# Reshaping a nanobody against a bacterial MoaD/ThiS family protein

A methionine on a strand of the target, a bacterial MoaD/ThiS family protein, lay at the heart of the modelled site, touched by all three binding loops (CDRs) of a nanobody.

Target sequence: MGMEGGTMNITVKLFATFRFGRFAAATRQYPPSTQIGEVISELQIPESQVSMIMLNGRHANPDQRLNDGDSLALFPLVAGG

Starting nanobody: QVQLVESGGGLVQAGGSLRLSCAASGFDFDDYAMAWFRRAPGKEREFVAYISSSESLIEYTDSVKGRFTISRDHAKNTVSLQMNSLRPEDTAVYYCAKRDDYGGRVTLYWGQGTRVTVSA

The predicted pose of the binder on its target:
Amino acid sequence: MGMEGGTMNITVKLFATFRFGRFAAATRQYPPSTQIGEVISELQIPESQVSMIMLNGRHANPDQRLNDGDSLALFPLVAGG
Amino acid sequence: QVQLVESGGGLVQAGGSLRLSCAASGFDFDDYAMAWFRRAPGKEREFVAYISSSESLIEYTDSVKGRFTISRDHAKNTVSLQMNSLRPEDTAVYYCAKRDDYGGRVTLYWGQGTRVTVSA
Repeated sequence: MGMEGGTMNITVKLFATFRFGRFAAATRQYPPSTQIGEVISELQIPESQVSMIMLNGRHANPDQRLNDGDSLALFPLVAGG
Repeated sequence: QVQLVESGGGLVQAGGSLRLSCAASGFDFDDYAMAWFRRAPGKEREFVAYISSSESLIEYTDSVKGRFTISRDHAKNTVSLQMNSLRPEDTAVYYCAKRDDYGGRVTLYWGQGTRVTVSA
């Protein structure tokens, strides 16, 4: 029972001010079982600035863990305001 | 007390139109992004449309682009969803949502929903 030594591919989509200094959309690599909140932190986005998290088109919470091939979208609380 | 009250649902034939409304109260509506979700029978709630507080960011799920229009009225504290060219697969309970400030984590506050049935 060995640990899978690879990473998983997550498509991350960012909007508005979250894109500045980052990207609009990218496939990023994370260790297996990475939580959504850990991705937000790695991107240096304060959770207090996130209005909604979408995982594969469905509402998700920061404590949820990601799977290979998941699509994650982060919507800001205030866009342009 | 936060309230989100959806209305405007009903039975409509395919190709028809409906306009949903979400009346918001109990919070500073102008400071919040708002979204519509829907739940088809036997399925999980899925994202439909999002509108930012400033209205500068509007996003739709792919299956509704070009058919649905989200809007908001800051004077009336309402969010609307104009649904045109309706299809049977749009049949669902539609929910208005905003970020829930309780709990300290990113979660959503939901309305009770309004039912939309699109017949062939």

All structures and outcomes here were computed rather than measured, and real binding may differ. Numbering runs sequentially along each chain, not by an antibody scheme.

That methionine, Met52, formed a nonpolar patch with the target's Phe15, Met54 and Phe75. Beside it, the target's Glu47 and Asp63 paired with the nanobody's Arg105, and its Arg58 with the nanobody's Glu44. Each round made substitutions in the working design, meaning the best nanobody so far.

## Round 1: tyrosine in place of Met34

Met34, in CDR1, only grazed the target's Met52. With tyrosine there, much of the predicted affinity was lost, and the substitution was dropped. The variant could not be placed reliably on the target. This position usually faces the nanobody's core, where a rigid ring may have disturbed the loop.

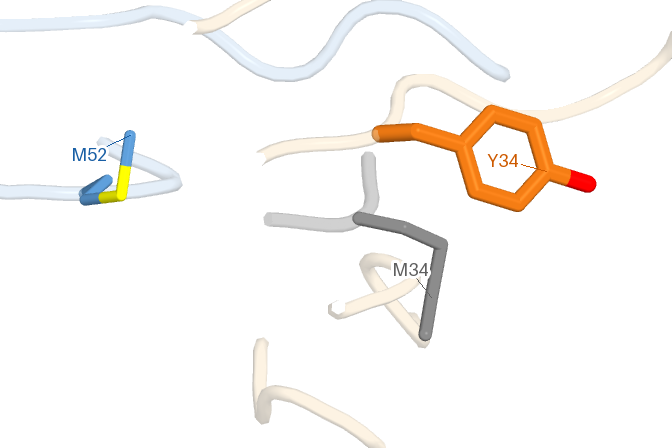
Tyrosine (orange) in place of Met34 (gray), with the target's Met52 (blue). The close-ups each come from a single predicted structure, whose polar contacts are dashed; the text follows the consensus of the predictions, so the two can differ.

## Round 2: isoleucine in place of Leu57

Leu57, in CDR2, rested against the target's Phe15, Pro76 and Ala79. The prediction placed the isoleucine variant far below the working design, so leucine stayed. No dependable binding arrangement emerged. The two side chains are equally large and nonpolar, which suggests that branching next to the backbone was the difficulty.

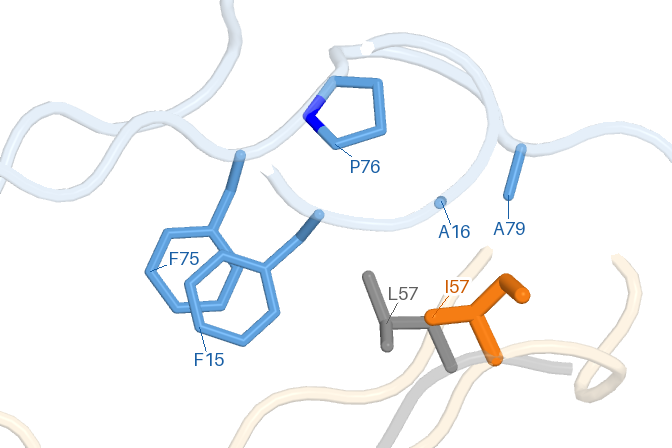
Isoleucine in place of Leu57, near the target's Phe15, Pro76 and Ala79.

## Round 3: tryptophan in place of Ser52, tyrosine in place of Arg99

Ser52, in CDR2, brushed the target's Ala79. Arg99, in CDR3, hydrogen-bonded to the target's backbone at Glu47, Ser48 and Val50 and leaned on Ser48 and Ser51. This variant was expected to bind far more weakly than the working design and was set aside. Its position on the target was uncertain. Tyrosine cannot reproduce arginine's fan of hydrogen bond donors, but either substitution could have been responsible.

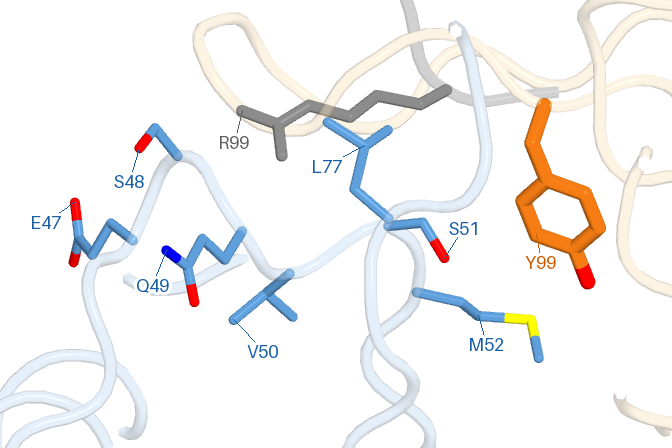
Tyrosine in place of Arg99, near the target's Glu47, Ser48, Val50 and Ser51.

## Round 4: tryptophan in place of Ser52, isoleucine in place of Arg105

While Ser52 hardly reached the target, Arg105 in CDR3 formed salt bridges with the target's Glu47 and Asp63 and lay against Pro62. The pair of substitutions caused a large loss of predicted affinity, and neither was kept. No reliable complex was obtained. Removing a positive charge beside acidic residues was plausibly costly, though its effect could not be separated from the tryptophan's.

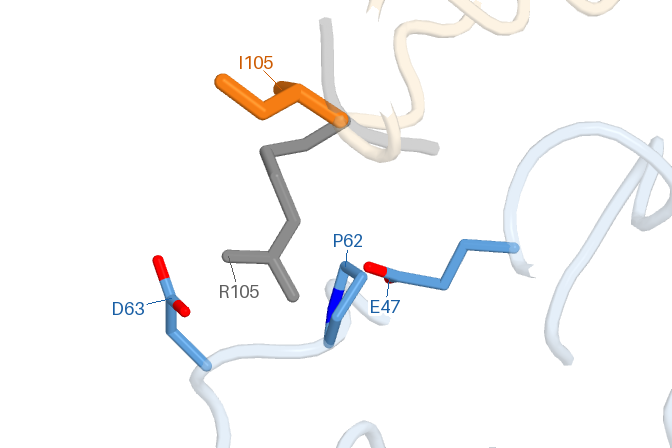
Isoleucine in place of Arg105, overlaid on the earlier design's pose, with the target's Glu47, Pro62 and Asp63.

## Round 5: glutamine in place of Tyr50

Tyr50, in CDR2, pressed against the target's Met52 and Phe75 and hydrogen-bonded to the backbone of Pro76. Modelling put the glutamine variant far below the working design, and tyrosine remained. The new contacts could not be established. Glutamine can form hydrogen bonds, but probably could not cover the nonpolar patch as a ring did.

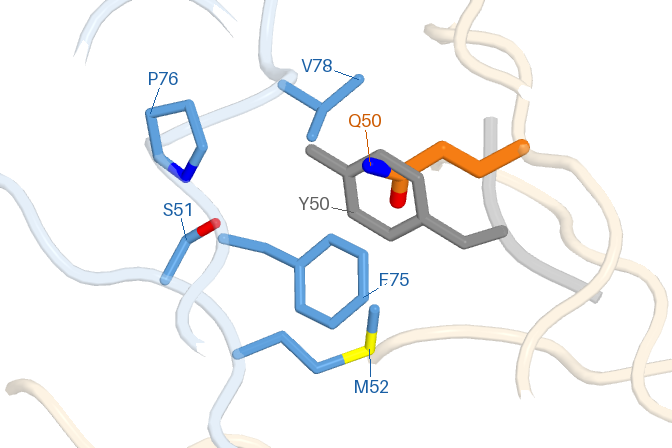
Glutamine in place of Tyr50, near the target's Met52, Phe75 and Pro76.

## Round 6: phenylalanine in place of Ser52

Ser52, with its faint contact to the target's Ala79, was now changed alone. The variant was expected to bind much more weakly and was discarded. It had no well-defined placement. A large ring apparently did not fit here, so the earlier tryptophan might have been harmful by itself.

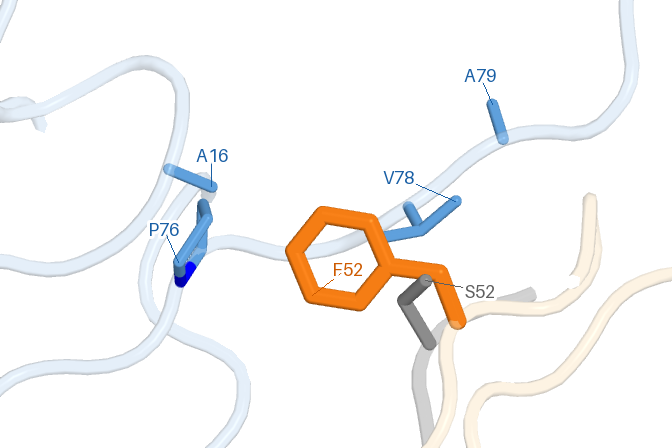
Phenylalanine in place of Ser52, near the target's Ala16, Pro76, Val78 and Ala79.

## Round 7: methionine in place of Ser54

Ser54, in CDR2, hydrogen-bonded to the backbone of the target's Ala79. With methionine, predicted affinity was neither gained nor lost to any clear degree, and the working design stood. Methionine merely skimmed the target's Val78 and Ala79, and the nanobody's Leu57 lost contact with Ala79. The hydrogen bond seemed dispensable, perhaps because water could replace it near the target's tail.

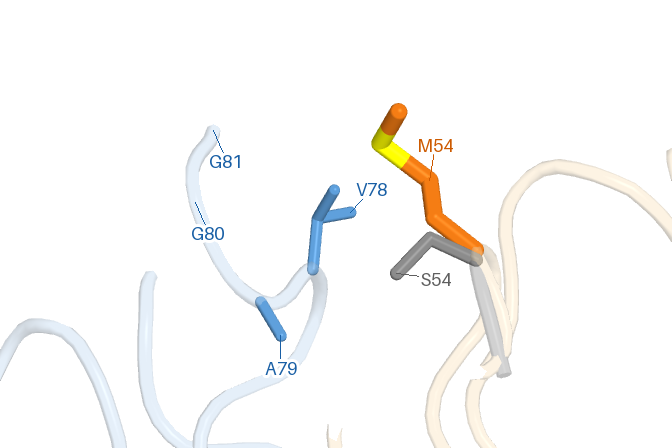
Methionine in place of Ser54, beside the target's Val78 through Gly81.

## Round 8: arginine in place of Asp31, proline in place of Ala33

Both CDR1 residues lightly touched the target's Leu77, and Ala33 also brushed its Ser51, Met52 and Pro76. The prediction placed this variant above the working design, and both substitutions were carried forward.

Pro33 now sat against the target's Leu77, while Arg31 still only grazed it and the nanobody's Leu57 lost its packing with the target's Pro76. Proline may have added nonpolar contact and stiffened the loop, but the charge reversal at position 31 could also have contributed.

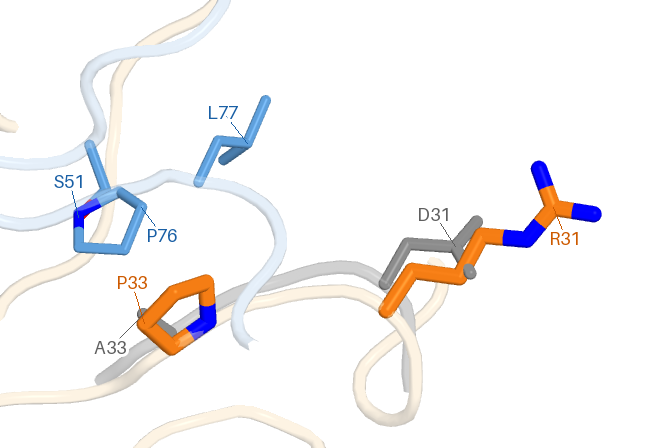
Proline in place of Ala33 and arginine in place of Asp31, with the target's Ser51, Pro76 and Leu77.

## Round 9: leucine in place of Pro33

The newly installed Pro33 rested on the target's Leu77. As a result of the change to leucine, predicted affinity fell sharply, so proline was retained. The complex was too uncertain to interpret. Since alanine and proline were both accommodated, the position probably needed a compact residue.

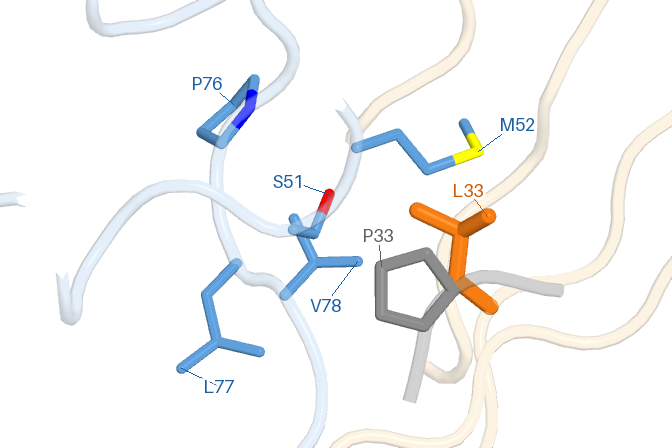
Leucine in place of Pro33, near the target's Ser51, Met52 and Leu77.

## Round 10: valine in place of Ala97

Ala97, at the base of CDR3, made only marginal contact with the target's Met52. Valine was computed to fall far below the working design and was not adopted. No trustworthy placement was found. Its extra methyl groups may have crowded the foot of the loop, although the contacts did not explain the result.

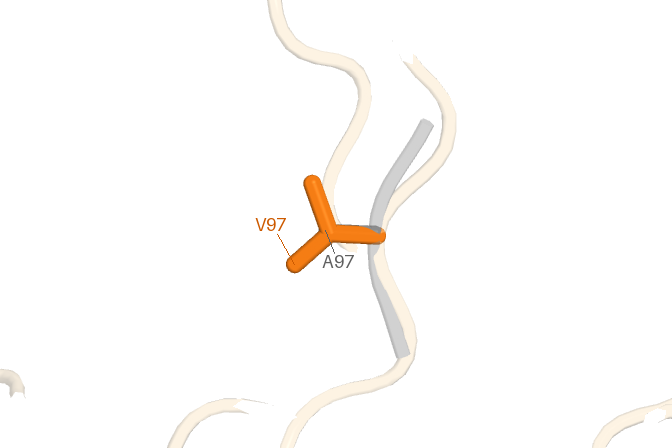
Valine in place of Ala97, overlaid on the earlier design's pose, with no target residue close enough to draw.

## Round 11: phenylalanine in place of Lys98

Neighbouring Lys98 likewise just reached the target's Met52. The phenylalanine variant was expected to bind far more weakly, and lysine stayed. Its contacts were unresolved. With so little direct contact to lose, an effect on the shape of CDR3 was one possible cause.

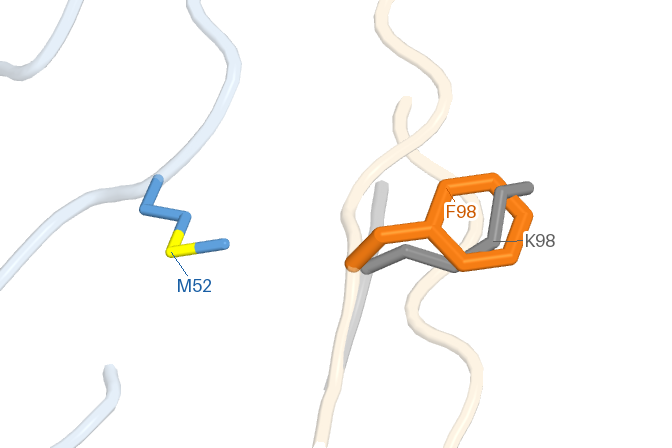
Phenylalanine in place of Lys98, overlaid on the earlier design's pose, with the target's Met52.

## Round 12: serine in place of Thr107

Thr107, in CDR3, skimmed the target's His59. With serine, predicted affinity was gained, and Ser107 joined the working design. It touched His59 just as lightly, so the contacts offered no explanation. Removing a methyl group may have let the loop settle more comfortably.

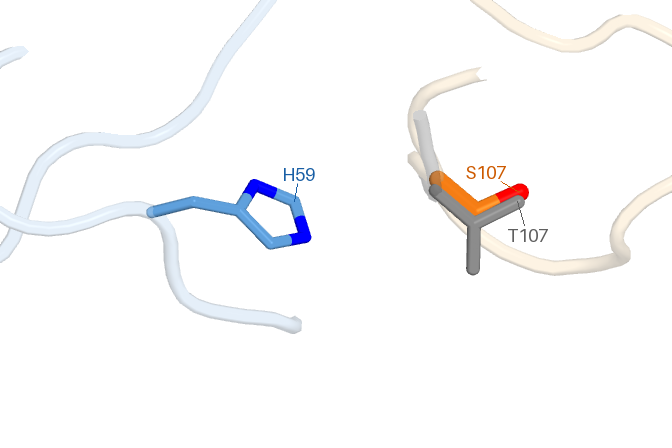
Serine in place of Thr107, beside the target's His59.

## Round 13: phenylalanine in place of Ala35

Ala35, at the end of CDR1, lay against the target's Met52. Modelling placed phenylalanine about level with the working design, which kept alanine.

The ring reached the target's Ser51, Met52 and Phe75, and the nanobody's Phe47 gained contact with Phe75. However, the nanobody's Pro33, Phe37 and Tyr50 lost their packing against the target's Ser51, Met54 and Met52, respectively. The gains and losses seem to have cancelled.

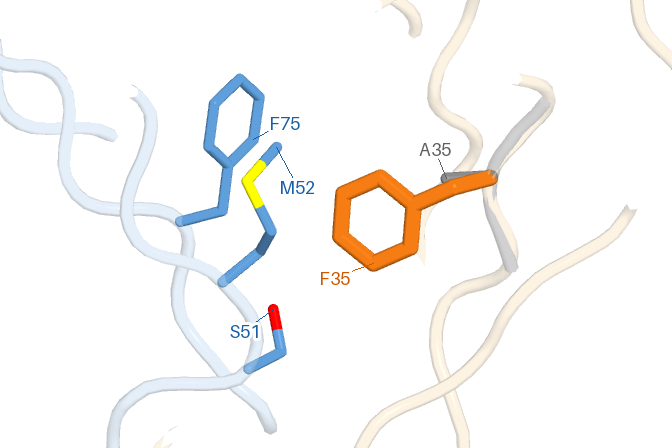
Phenylalanine in place of Ala35, with the target's Ser51, Met52 and Phe75.

## Round 14: leucine in place of Tyr50, threonine in place of Val106

Tyr50 covered the target's Met52 and Phe75 and bonded to the Pro76 backbone. Val106, in CDR3, nestled among the target's Glu47, Val50, Ile53 and Pro62. Much weaker binding was expected of this variant, and it was dropped. It could not be positioned with confidence. Leucine lacked tyrosine's ring and hydroxyl, while threonine brought polarity to a largely nonpolar spot, and either might have hurt.

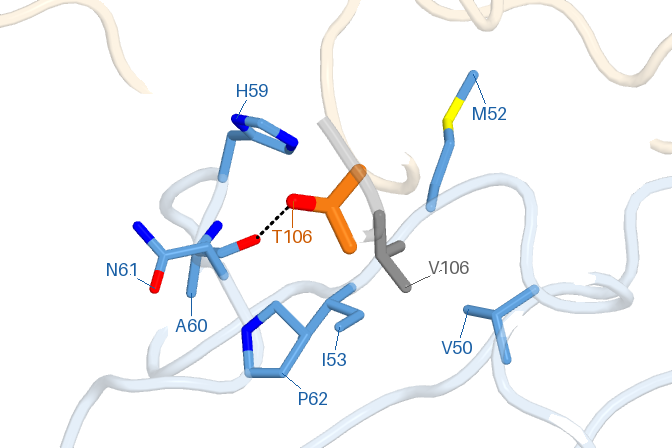
Threonine in place of Val106, among the target's Val50, Ile53 and Pro62.

## Round 15: isoleucine in place of Pro33, tyrosine in place of Ser52

Pro33 by now touched both Ser51 and Leu77 of the target, while Ser52 still grazed its Ala79. Together the substitutions cost a great deal of predicted affinity, and neither was retained. No clear binding arrangement appeared. Both added bulk where larger residues had already fared badly, so crowding at either was plausible.

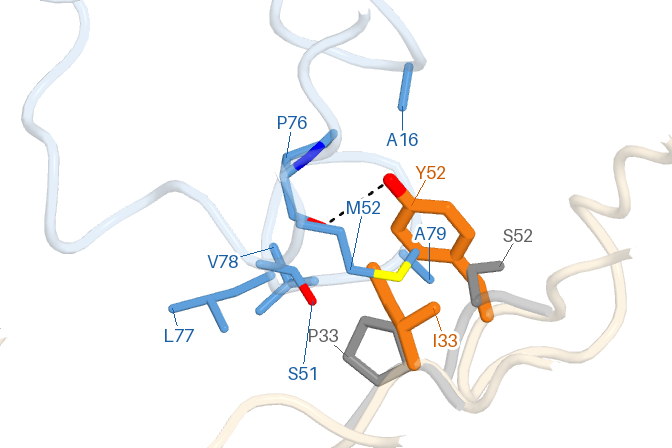
Isoleucine in place of Pro33 and tyrosine in place of Ser52, near the target's Ser51, Leu77 and Ala79.

## Round 16: aspartate in place of Ser52

Ser52, scarcely in contact with the target's Ala79, was next exchanged for an acidic residue. The prediction put this variant above the working design, and it was carried forward.

Asp52 settled against the target's Ala79. The nanobody's Ser54 and Ser56 gave up their hydrogen bonds to that residue's backbone, and its Phe37 lost a contact with the target's Met52. A short polar side chain may have filled a space too small for rings, though the contacts only partly explained the gain.

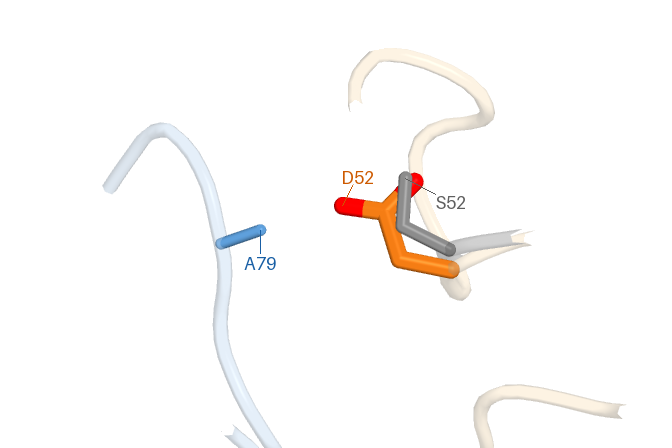
Aspartate in place of Ser52, beside the target's Ala79.

## Round 17: serine in place of Asp30, tyrosine in place of Leu57

Asp30, in CDR1, had no consistent contact with the target, and Leu57 now leaned only on the target's Phe15. As a result of these substitutions, predicted affinity dropped steeply, and both were discarded. Ser30 remained out of steady contact, while Tyr57 met the target's Ala16 instead of Phe15. Leaving Phe15 may have mattered, but an indirect effect of Ser30 was also possible.

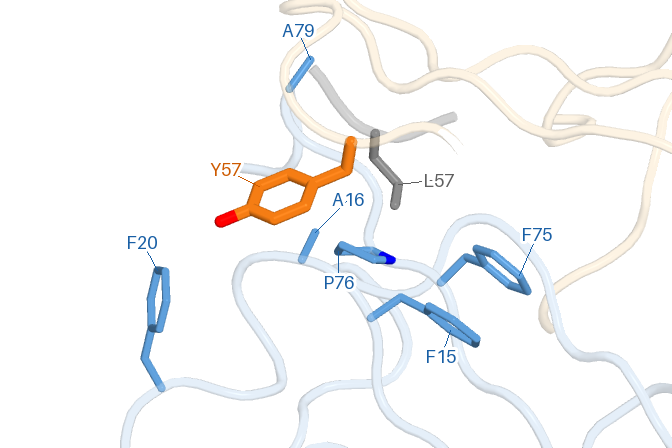
Tyrosine in place of Leu57, near the target's Phe15, Ala16 and Phe20.

## Round 18: phenylalanine in place of Ala35, tyrosine in place of Leu57

Ala35 sat on the target's Met52, and Leu57 on its Phe15. This pair was computed to be about level with the working design, which was left unchanged.

Phe35 contacted the target's Ser51, Met52 and Phe75, and Tyr57 its Ala16 and Thr17. The nanobody's Tyr32 picked up the target's Leu77, and its Phe37 and Phe47 picked up Met52. In exchange, Phe37 left the target's Met54, and Tyr50 lost its Met52 contact and a hydrogen bond to the target's Ser51. Tyr57 was thus tolerable in this setting, suggesting that either Phe35 compensated for it or Ser30 had driven the previous loss.

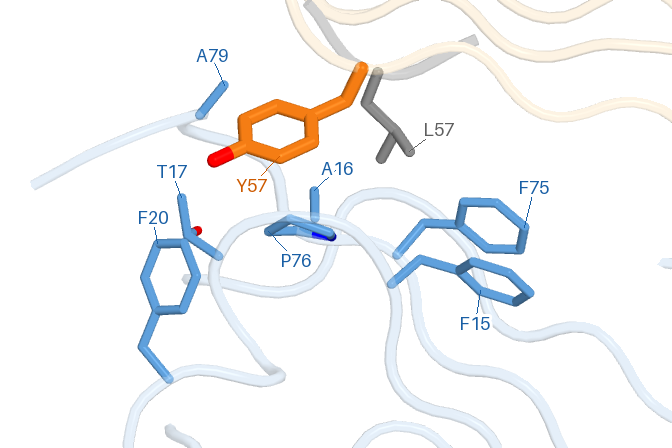
Tyrosine in place of Leu57, near the target's Phe15, Ala16 and Thr17.

## The resulting design and the target's preferences

The best design came from round 16 and carried arginine in place of Asp31, proline in place of Ala33, aspartate in place of Ser52 and serine in place of Thr107. It was predicted to be far better than the start, with a confidently modelled interface.

Final nanobody: QVQLVESGGGLVQAGGSLRLSCAASGFDFDRYPMAWFRRAPGKEREFVAYIDSSESLIEYTDSVKGRFTISRDHAKNTVSLQMNSLRPEDTAVYYCAKRDDYGGRVSLYWGQGTRVTVSA

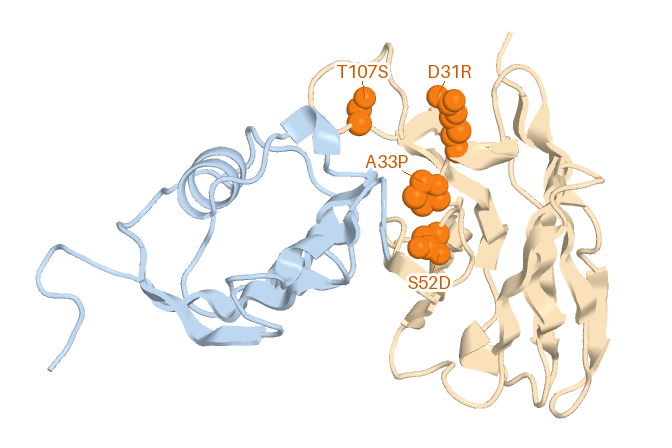
The whole final complex, with the target pale blue, the nanobody pale orange and the side chains that differ from the start as orange spheres.

The predictions favored a binder that covered the target's Met52, Met54, His59 and Phe75 with aromatic and nonpolar side chains: Ala35, Phe37, Phe47, Tyr50, Leu108 and Trp110. The binder's Leu57 and Glu59 lay on the target's Phe15, and its Val106 among the target's Val50, Ile53 and Pro62. Around these, the binder's Arg99 donated hydrogen bonds to the target's backbone, while its Arg105 and Glu44 met opposite charges. Most of these roles were inferred from the modelled structure and never tested singly.

The favored changes were modest ones at lightly touching positions: compact Pro33 together with Arg31, short polar Asp52, and small Ser107. Extra bulk at positions 35 and 54 brought no predicted benefit. The predictions argued for keeping tyrosine at 50, and for avoiding aromatic rings at 34, 52 and 98, leucine at 33, isoleucine at 57 and valine at 97.